Target: a HIT family protein from a Rhodocyclaceae bacterium.

Target sequence: MLTTSHYCPLCKPDNEVVLWQDAYLRVIRVPDEEYPGYLRVIWTAHLAEMSDLDSHGRQHIMSIVMAAEEALRDCIRPDKINLASFGNMVPHLHWHVIGRFRTDRHFPQPVWGSPQRQSRLPAGAVRDDEALADALRRAISRIGAA

Starting minibinder sequence: DEMIKLVKKLYSAETLEELKKLAKAFIEYLKSKEFKEKISKGNTQYVHEFKLVFKFLIRVLEDQIEKGNEELKELLKEAKKAYKEFLG

In silico complex, binder last:
């Protein structure tokens, strides 16, 4: 009942900032003033694990995860990228792609760790949704060019 | 951790009475010191995922009302208000 796609917030999204989408997945921005480069790559179908995908699906989602990382590196110039797929609370396959700064609230802790400071971000770290979407479209257009 | 306990209970709830108790517990948790501490201590990833779980709960309440369990209408209003105030 409660694990069906009928109630899943990632199957039926609400008020998402969608940066890019195709038939199989979408990339969204998670609003967070302290982490301006906080993205989710969300598989459309209600599947829990990477190994539930066939090889084509795994290759596709990972290509988009890498494009999302590239887009953040180009657009906001973070000190580090963090990549993770958990799903413990919401068992619907999604990747977190997060731009990290040495001066962000938690660095070098993960974003669920103990705070280390009051966040101080460089001026170029705060970009609007269209700038991120443009960087993402460019990164995606380069998939397969190498 | 009360957040994790609530999530576990949501996924195991099978009866209307369990759902009612759980919805009230979710609402009270948003008002609790524990939740305020999680936000102030920067459990950012967990809070973002908990927002999704809370939307899941709201959808279950909406579906039950649509199926005729109209006694849940006030609880749904409370849940939406709490979401907007503390998570929105």
């Amino acid at each position: 009942m409660l694990t069906t796609s009928h109630y899943c917030p990632l199957c039926k999204p609400d008020n998402e900032v969608v940066l890019w989408q195709d038939a199989y997945l979408r990339v969204i921005r998670v609003p967070d003033e302290e982490y301006p480069g906080y993205l989710r790559v969300i598989w459309t179908a209600h599947l829990a694990e990477m190994s539930d995908l066939d090889s084509h699906g795994r290759q596709h989602i990972m290509s988009i995860v890498m494009a999302a990382e590239e887009a953040l590196r180009d657009c906001i110039r973070p000190d580090k990228i963090n990549l993770a797929s958990f799903g413990n609370m919401v068992p619907h396959l999604h990747w977190h792609v997060i731009g990290r700064f040495r001066t962000d609230r938690h660095f070098p802790q993960p974003v669920w760790g103990s705070p280390q400071r009051q966040s101080r971000l460089p001026a170029g770290a705060v970009r609007d949704d269209e700038a991120l979407a443009d960087a993402l479209r460019r990164a995606i257009s380069r998939i397969g060019a190498a | 951790d009360e957040m994790i306990k609530l999530v576990k209970k949501l996924y195991s709830a099978e009866t209307l009475e369990e759902l009612k108790k759980l919805a009230k517990a979710f609402i009270e948790y948003l008002k609790s010191k524990e939740f305020k501490e999680k936000i102030s201590k920067g459990n950012t990833q967990y809070v973002h995922e908990f927002k999704l779980v809370f939307k899941f709960l709201i959808r279950v309440l909406e579906d039950q009302i649509e199926k005729g369990n109209e006694e849940l209408k006030e609880l749904l209003k409370e849940a939406k208000k709490a979401y907007k105030e503390f998570l929105g």

All structures and the effects of all replacements were computed predictions, not measurements.

## Round 1

Leu10His/Ala13Glu/Lys41Gln seemed to diminish predicted affinity sharply. In the starting binder, Leu10 had rested against target Leu2, Ala13 had grazed the same residue, and Lys41 had lain against target Pro115. The variant could not be placed reliably. Two polar groups beside a hydrophobic leucine may have been unfavorable. The starting sequence remained the working design.

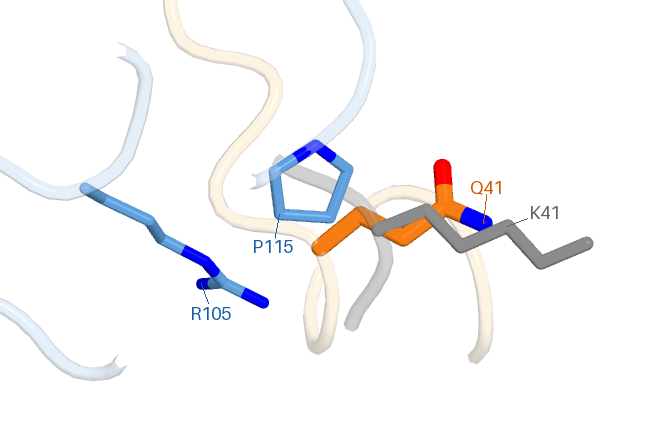
Lys41Gln near target Arg105 and Pro115, with the variant overlaid on the earlier pose, the old side chain gray, the new one orange and target residues blue. Here and below, any dashes link polar atoms that lie close in one sampled model; the text follows the consensus of the predictions, so the two can differ.

## Round 2

Tried Tyr11His/Ala13Gln/Phe50Trp; modelled binding dropped. Tyr11, in binder helix 1, had packed against target Met89 and hydrogen-bonded to its backbone. The shorter histidine did neither and met target Pro91 instead. Binder Gln13 made only glancing contact, while Trp50 settled against target Met89 and binder Met3 lost hold of it. The missing tyrosine contacts were a plausible cause, though not an isolated one.

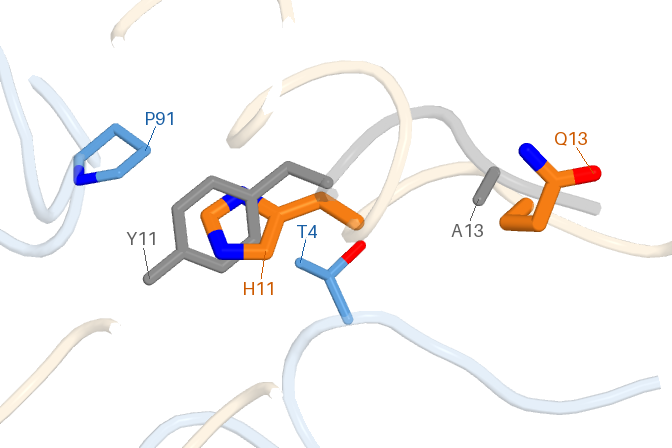
Tyr11His and Ala13Gln near target Thr4 and Pro91, with the old binder overlaid on the new pose.

## Round 3

The verdict on Leu10Gln/Ile39Gly/Phe50Asn was a severely impaired binder, by prediction. No dependable complex emerged. Of the three original binder residues, only Leu10 had made firm contact, with target Leu2. All three were hydrophobic and helical, so exchanging them for polar residues and glycine may have weakened the binder's own fold.

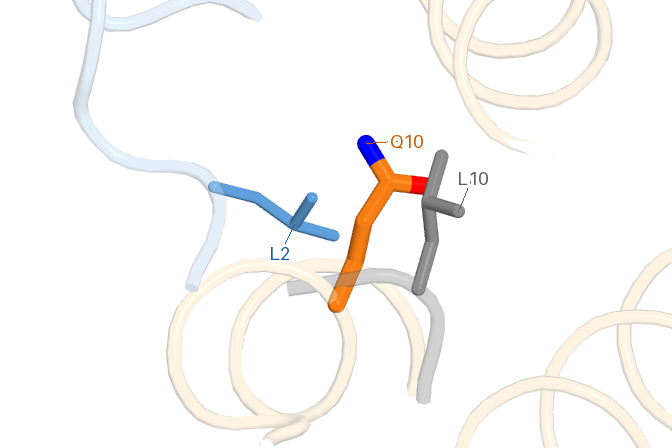
Leu10Gln beside target Leu2.

## Round 4

The Tyr11Phe/Gln45Leu/Glu49Phe variant was predicted to engage the target far less strongly than the working design did. Glu49, in binder helix 4, had formed a salt bridge with target Arg40 and a hydrogen bond with His94, while binder Gln45 had leaned on target Trp112. Phenylalanine could supply neither the carboxylate of Glu49 nor the hydroxyl of Tyr11, which may explain why the variant had no convincing placement.

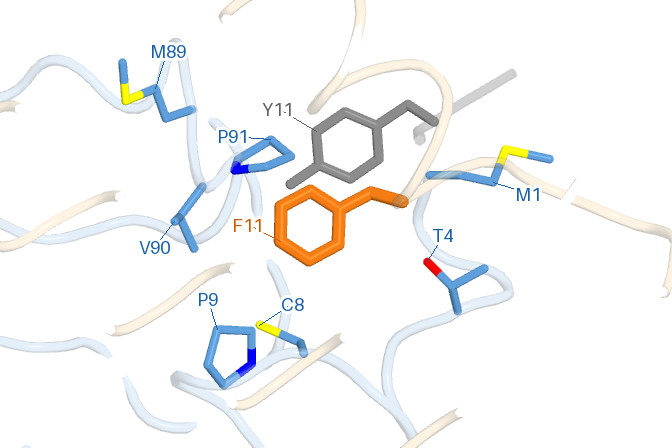
Tyr11Phe with target residues including Thr4, Met89 and Pro91.

## Round 5

Leu52Ile/Arg59Asn appeared to lower computed affinity. In binder helix 4, Ile52 kept the leucine's contacts with target Pro9, Leu10 and Val90 but lost Arg40. Binder Arg59 had stretched across target Tyr7, Pro9 and Lys12, bonding to the backbone of Cys8 and Lys12, whereas the short asparagine reached only Tyr7. Reduced coverage at either site could have been responsible.

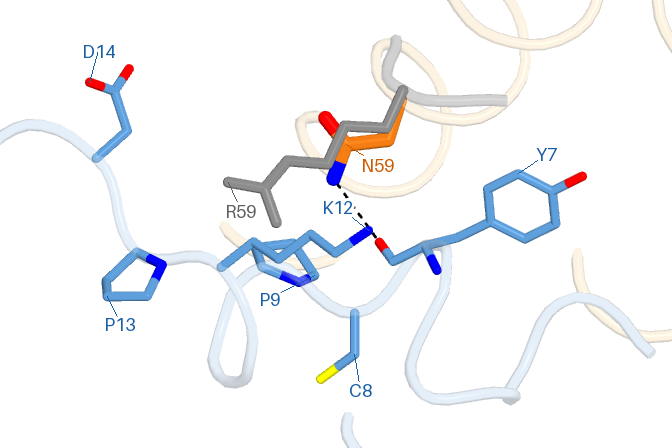
Arg59Asn with target residues including Tyr7, Cys8, Pro9 and Lys12.

## Round 6

Tried Ile39Pro/Gln45Asp/Glu49Lys; predicted binding fell steeply. The variant's position was too uncertain to read contacts from. Lysine reversed the charge that had paired with target Arg40, and aspartate offered less surface to target Trp112. Proline, which lacks a backbone amide hydrogen, may also have disturbed binder helix 3.

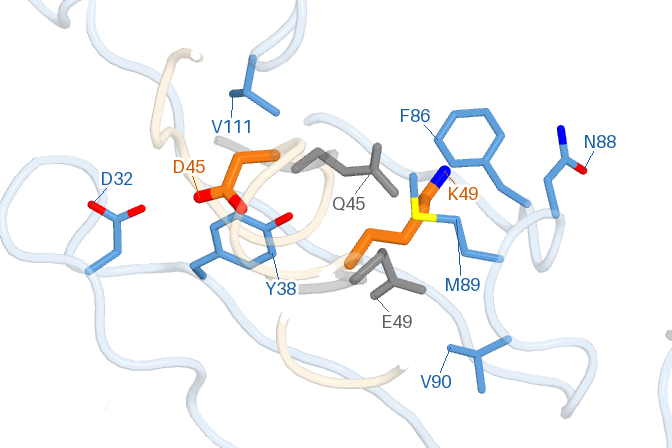
Glu49Lys and Gln45Asp overlaid on the earlier pose, with target residues including Asp32, Tyr38, Phe86 and Met89.

## Round 7

For Gly42Val/Leu52Arg, the computed verdict was a much poorer binder. The backbone of binder loop residue Gly42 had bonded to target His106, and binder Leu52 had sat among target Pro9, Leu10, Arg40 and Val90. No trustworthy arrangement replaced this. Valine may have strained the loop, and arginine probably suited neither the hydrophobic patch nor its positive neighbor.

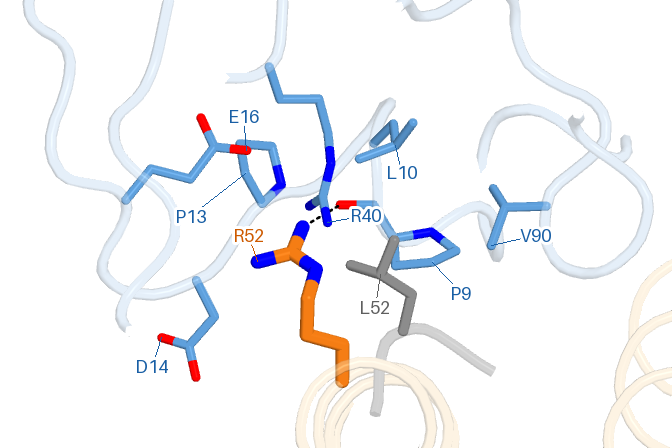
Leu52Arg with target residues including Pro9, Leu10, Arg40 and Val90.

## Round 8

The Tyr11Phe/Gln45His/Arg59Lys variant engaged the target less strongly than the working design did, as modelled. Binder Phe11 still lay against target Met89 but had no hydroxyl to bond with its backbone. Binder Lys59 kept the backbone bond to target Lys12 and lost the one to Cys8. Binder His45 broadened its contacts from target Trp112 to Phe86 and His96 as well, but the lost hydrogen bonds may have outweighed this.

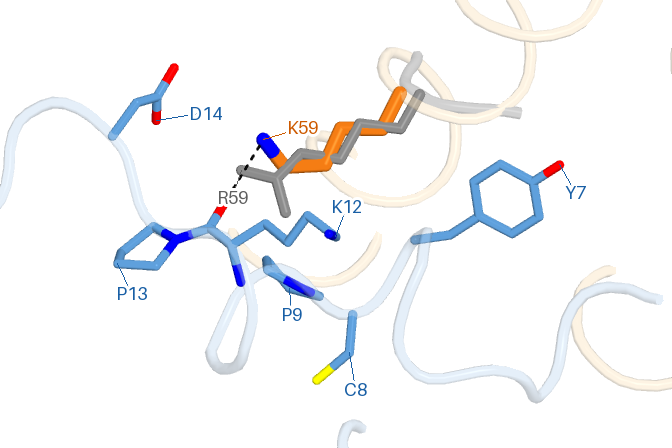
Arg59Lys with target residues including Tyr7, Cys8 and Lys12.

## Round 9

Lys55Arg/Phe56Arg seemed to enhance predicted affinity, and this variant became the working design. In helix 4, Arg55 formed a salt bridge with target Asp14, where the lysine had bonded to the backbone. Binder Phe56 had covered target Leu2 and Tyr7 through Pro9. Arg56 gave up Leu2 but kept the rest, adding backbone hydrogen bonds to target His6 and Lys12.

Arginine's long stem and hydrogen-bonding tip plausibly suited this loop, although neither replacement was tested alone. The gain came even though binder Glu49 lost its salt bridge to target Arg40.

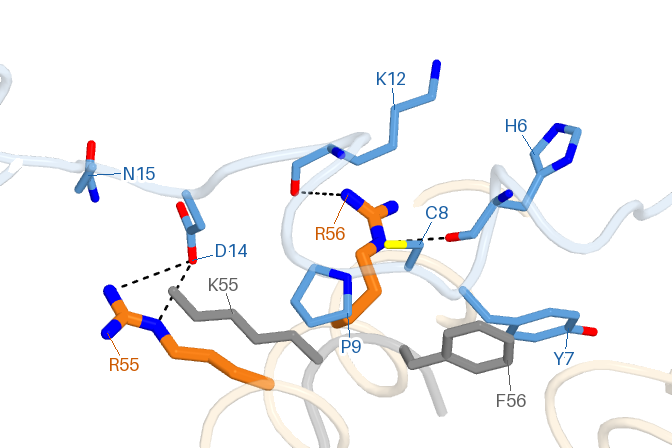
Phe56Arg and Lys55Arg with target residues including His6, Tyr7, Lys12 and Asp14.

## Round 10

Tried Glu49Asp/Arg59Tyr/Val60Ser; modelled binding dropped far below that of the new working design. Binder Asp49 gained a salt bridge to target Arg40 but lost the bond to His94. Binder Arg59, by then paired with target Asp14, gave way to a neutral hydrogen bond from tyrosine. Ser60 bonded to target His6 but offered Tyr7 a less hydrophobic partner. Binder Ala13 and Glu14 also let go of target Tyr7 and Leu2, so a looser grip on that loop was one possible cause.

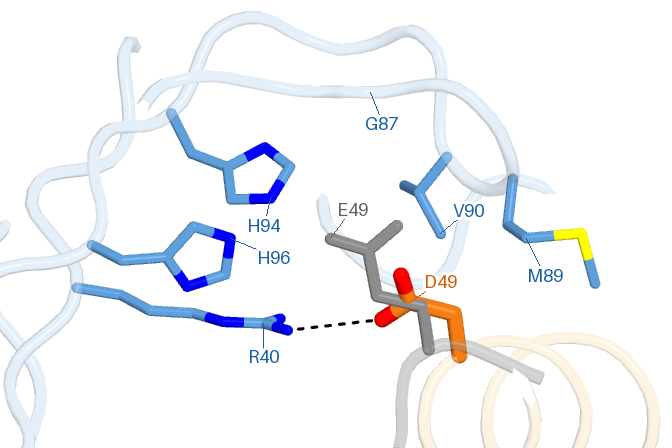
Glu49Asp with target residues including Arg40, Met89 and His94.

## Round 11

Tyr11Ser/Gly42Ser was judged a greatly impaired binder in the prediction. Binder Tyr11 had nestled against target Thr4, Tyr7 and Pro91 while bonding to the Met89 backbone, but the small serine merely brushed Thr4 and Tyr7. Binder position 42 lost only faint contacts. Removing the ring was the more visible loss, though a cost to the glycine loop could not be excluded.

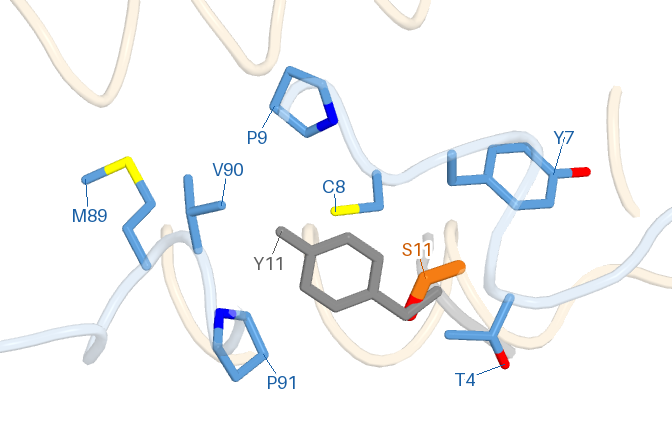
Tyr11Ser with target residues including Thr4, Tyr7, Met89 and Pro91.

## Round 12

The Tyr11Met/Glu14Phe/His48Asp variant was expected to hold the target much more weakly than the working design did. It yielded no credible bound structure. Methionine lacked the ring and hydroxyl of binder Tyr11, again a possible cause. Binder Glu14 had bonded to target Leu2 only through its backbone, and binder His48 had made only light contact, so the old contacts said little about those two replacements.

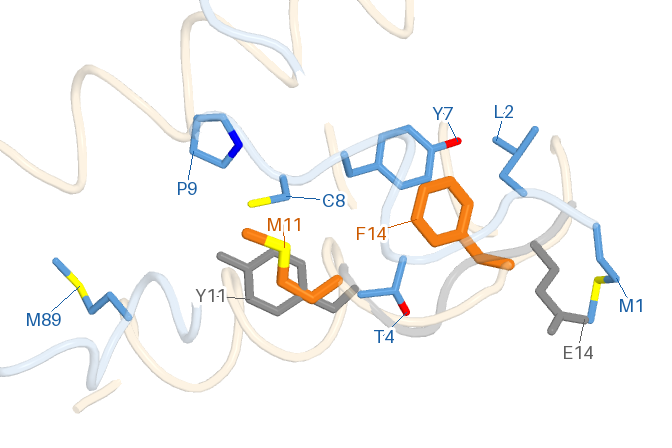
Tyr11Met and Glu14Phe with target residues including Leu2, Thr4, Tyr7 and Met89.

## Round 13

Glu14Asp/Gln45Glu/Glu49Arg appeared to cut computed affinity heavily. Binder Asp14 lost the backbone bond to target Leu2. Binder Glu45 left target Phe86, gaining a hydrogen bond to Tyr38 and a salt bridge to Arg40. Binder Arg49 still bonded to target His94 but brought its positive charge close to Arg40, and that repulsion may have contributed.

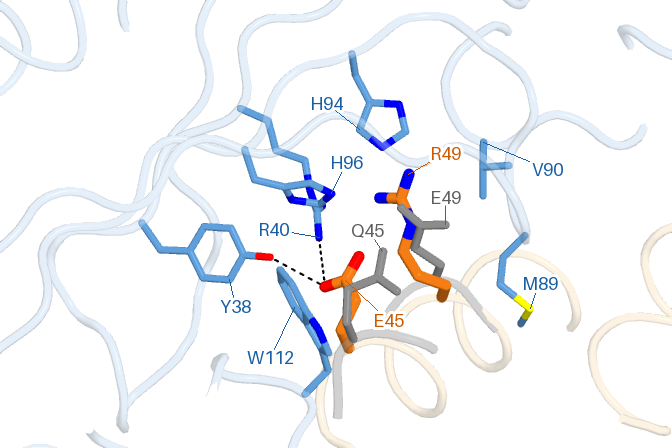
Glu49Arg and Gln45Glu with target residues including Tyr38, Arg40, His94 and Trp112.

## Round 14

Tried Lys41Gly/Glu49Asp; predicted binding held about steady, and the working design was kept. Binder Lys41 had only skimmed the target around Pro115, so glycine gave up little. Binder Asp49 stayed against target Met89 but lost Val90 and His94. The shorter acid thus looked tolerable, which suggested that the fall in round 10 involved the replacements at 59 or 60.

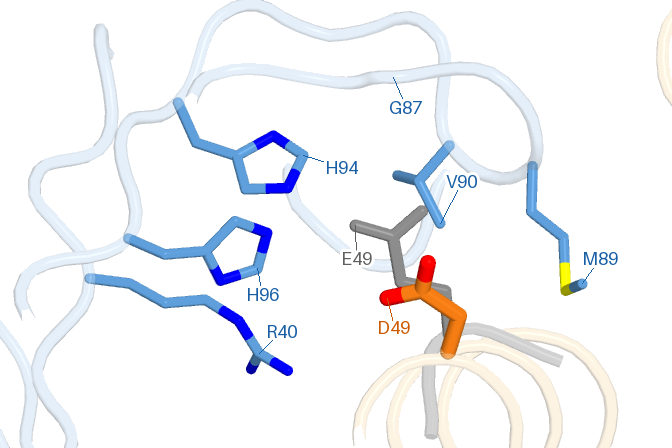
Glu49Asp with target residues including Met89, Val90 and His94.

## Round 15

The computed verdict on Gln45Leu/Glu49Arg was a far weaker binder. Binder Gln45 had touched target Phe86 and Trp112, and Glu49 had bonded to target His94, but the variant could not be positioned with any certainty. As in rounds 6 and 13, a positive residue at 49 accompanied a large loss, consistent with repulsion from target Arg40.

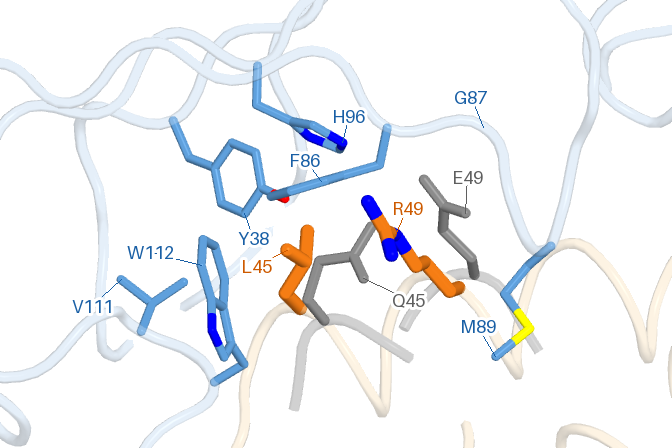
Gln45Leu and Glu49Arg with target residues including Phe86, Met89, His96 and Trp112.

## Round 16

The Gln45Phe/Arg59Leu/Val60Ile variant was predicted to engage the target far more strongly than the working design did, and it was carried forward. Binder Phe45 added target His96 to the glutamine's contacts with Phe86 and Trp112, setting a ring among aromatic side chains. Leu59 traded the salt bridge with target Asp14 for packing against Tyr7 and Lys12, and the larger Ile60 stayed on target Tyr7.

Better hydrophobic burial at both sites was a reasonable explanation, but no single replacement could be credited. The binder also shifted, gaining a hydrogen bond from its Thr44 to target Asp32 and losing one from its Tyr11 backbone to target Thr4, among other changes.

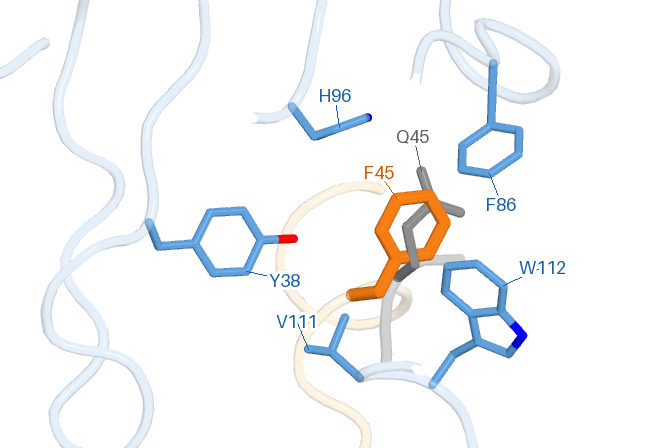
Gln45Phe with target Tyr38, Phe86, His96, Val111 and Trp112.

## Final design and target preferences

The best design carried Gln45Phe/Lys55Arg/Phe56Arg/Arg59Leu/Val60Ile, all in helix 4. Its interface was modelled with confidence, and its predicted binding was far better than that of the start.

Final sequence: DEMIKLVKKLYSAETLEELKKLAKAFIEYLKSKEFKEKISKGNTFYVHEFKLVFRRLILILEDQIEKGNEELKELLKEAKKAYKEFLG

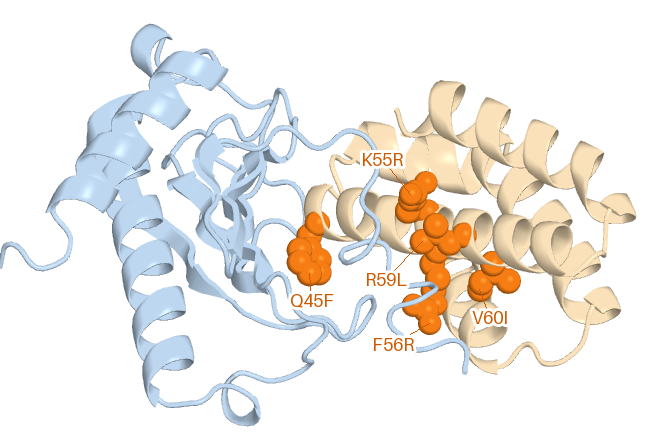
The final complex, with the target pale blue, the binder pale orange and side chains that differ from the start as orange spheres.

The predictions favored an interface carried mainly by binder helix 4, although replacements always came in groups and each preference remained an inference. At one end, they favored phenylalanine at 45 against target Phe86, His96 and Trp112, with binder Thr44 and His48 bonding to target Asp32. In the middle, they favored an acid at 49 near target Arg40, and leucine at 52 on target Pro9, Leu10 and Val90. Further along, they favored arginines at 55 and 56, able to bond to the backbone of the target's N-terminal loop, together with aliphatic residues at 59 and 60 against target Tyr7.

Outside that helix, they favored keeping Gly42 in the binder loop and Tyr11 against target Met89, since every variant lacking either fared worse. They disfavored variants with a positive or aromatic residue at binder position 49, arginine at 52, a polar residue at 10, or glycine or proline at 39.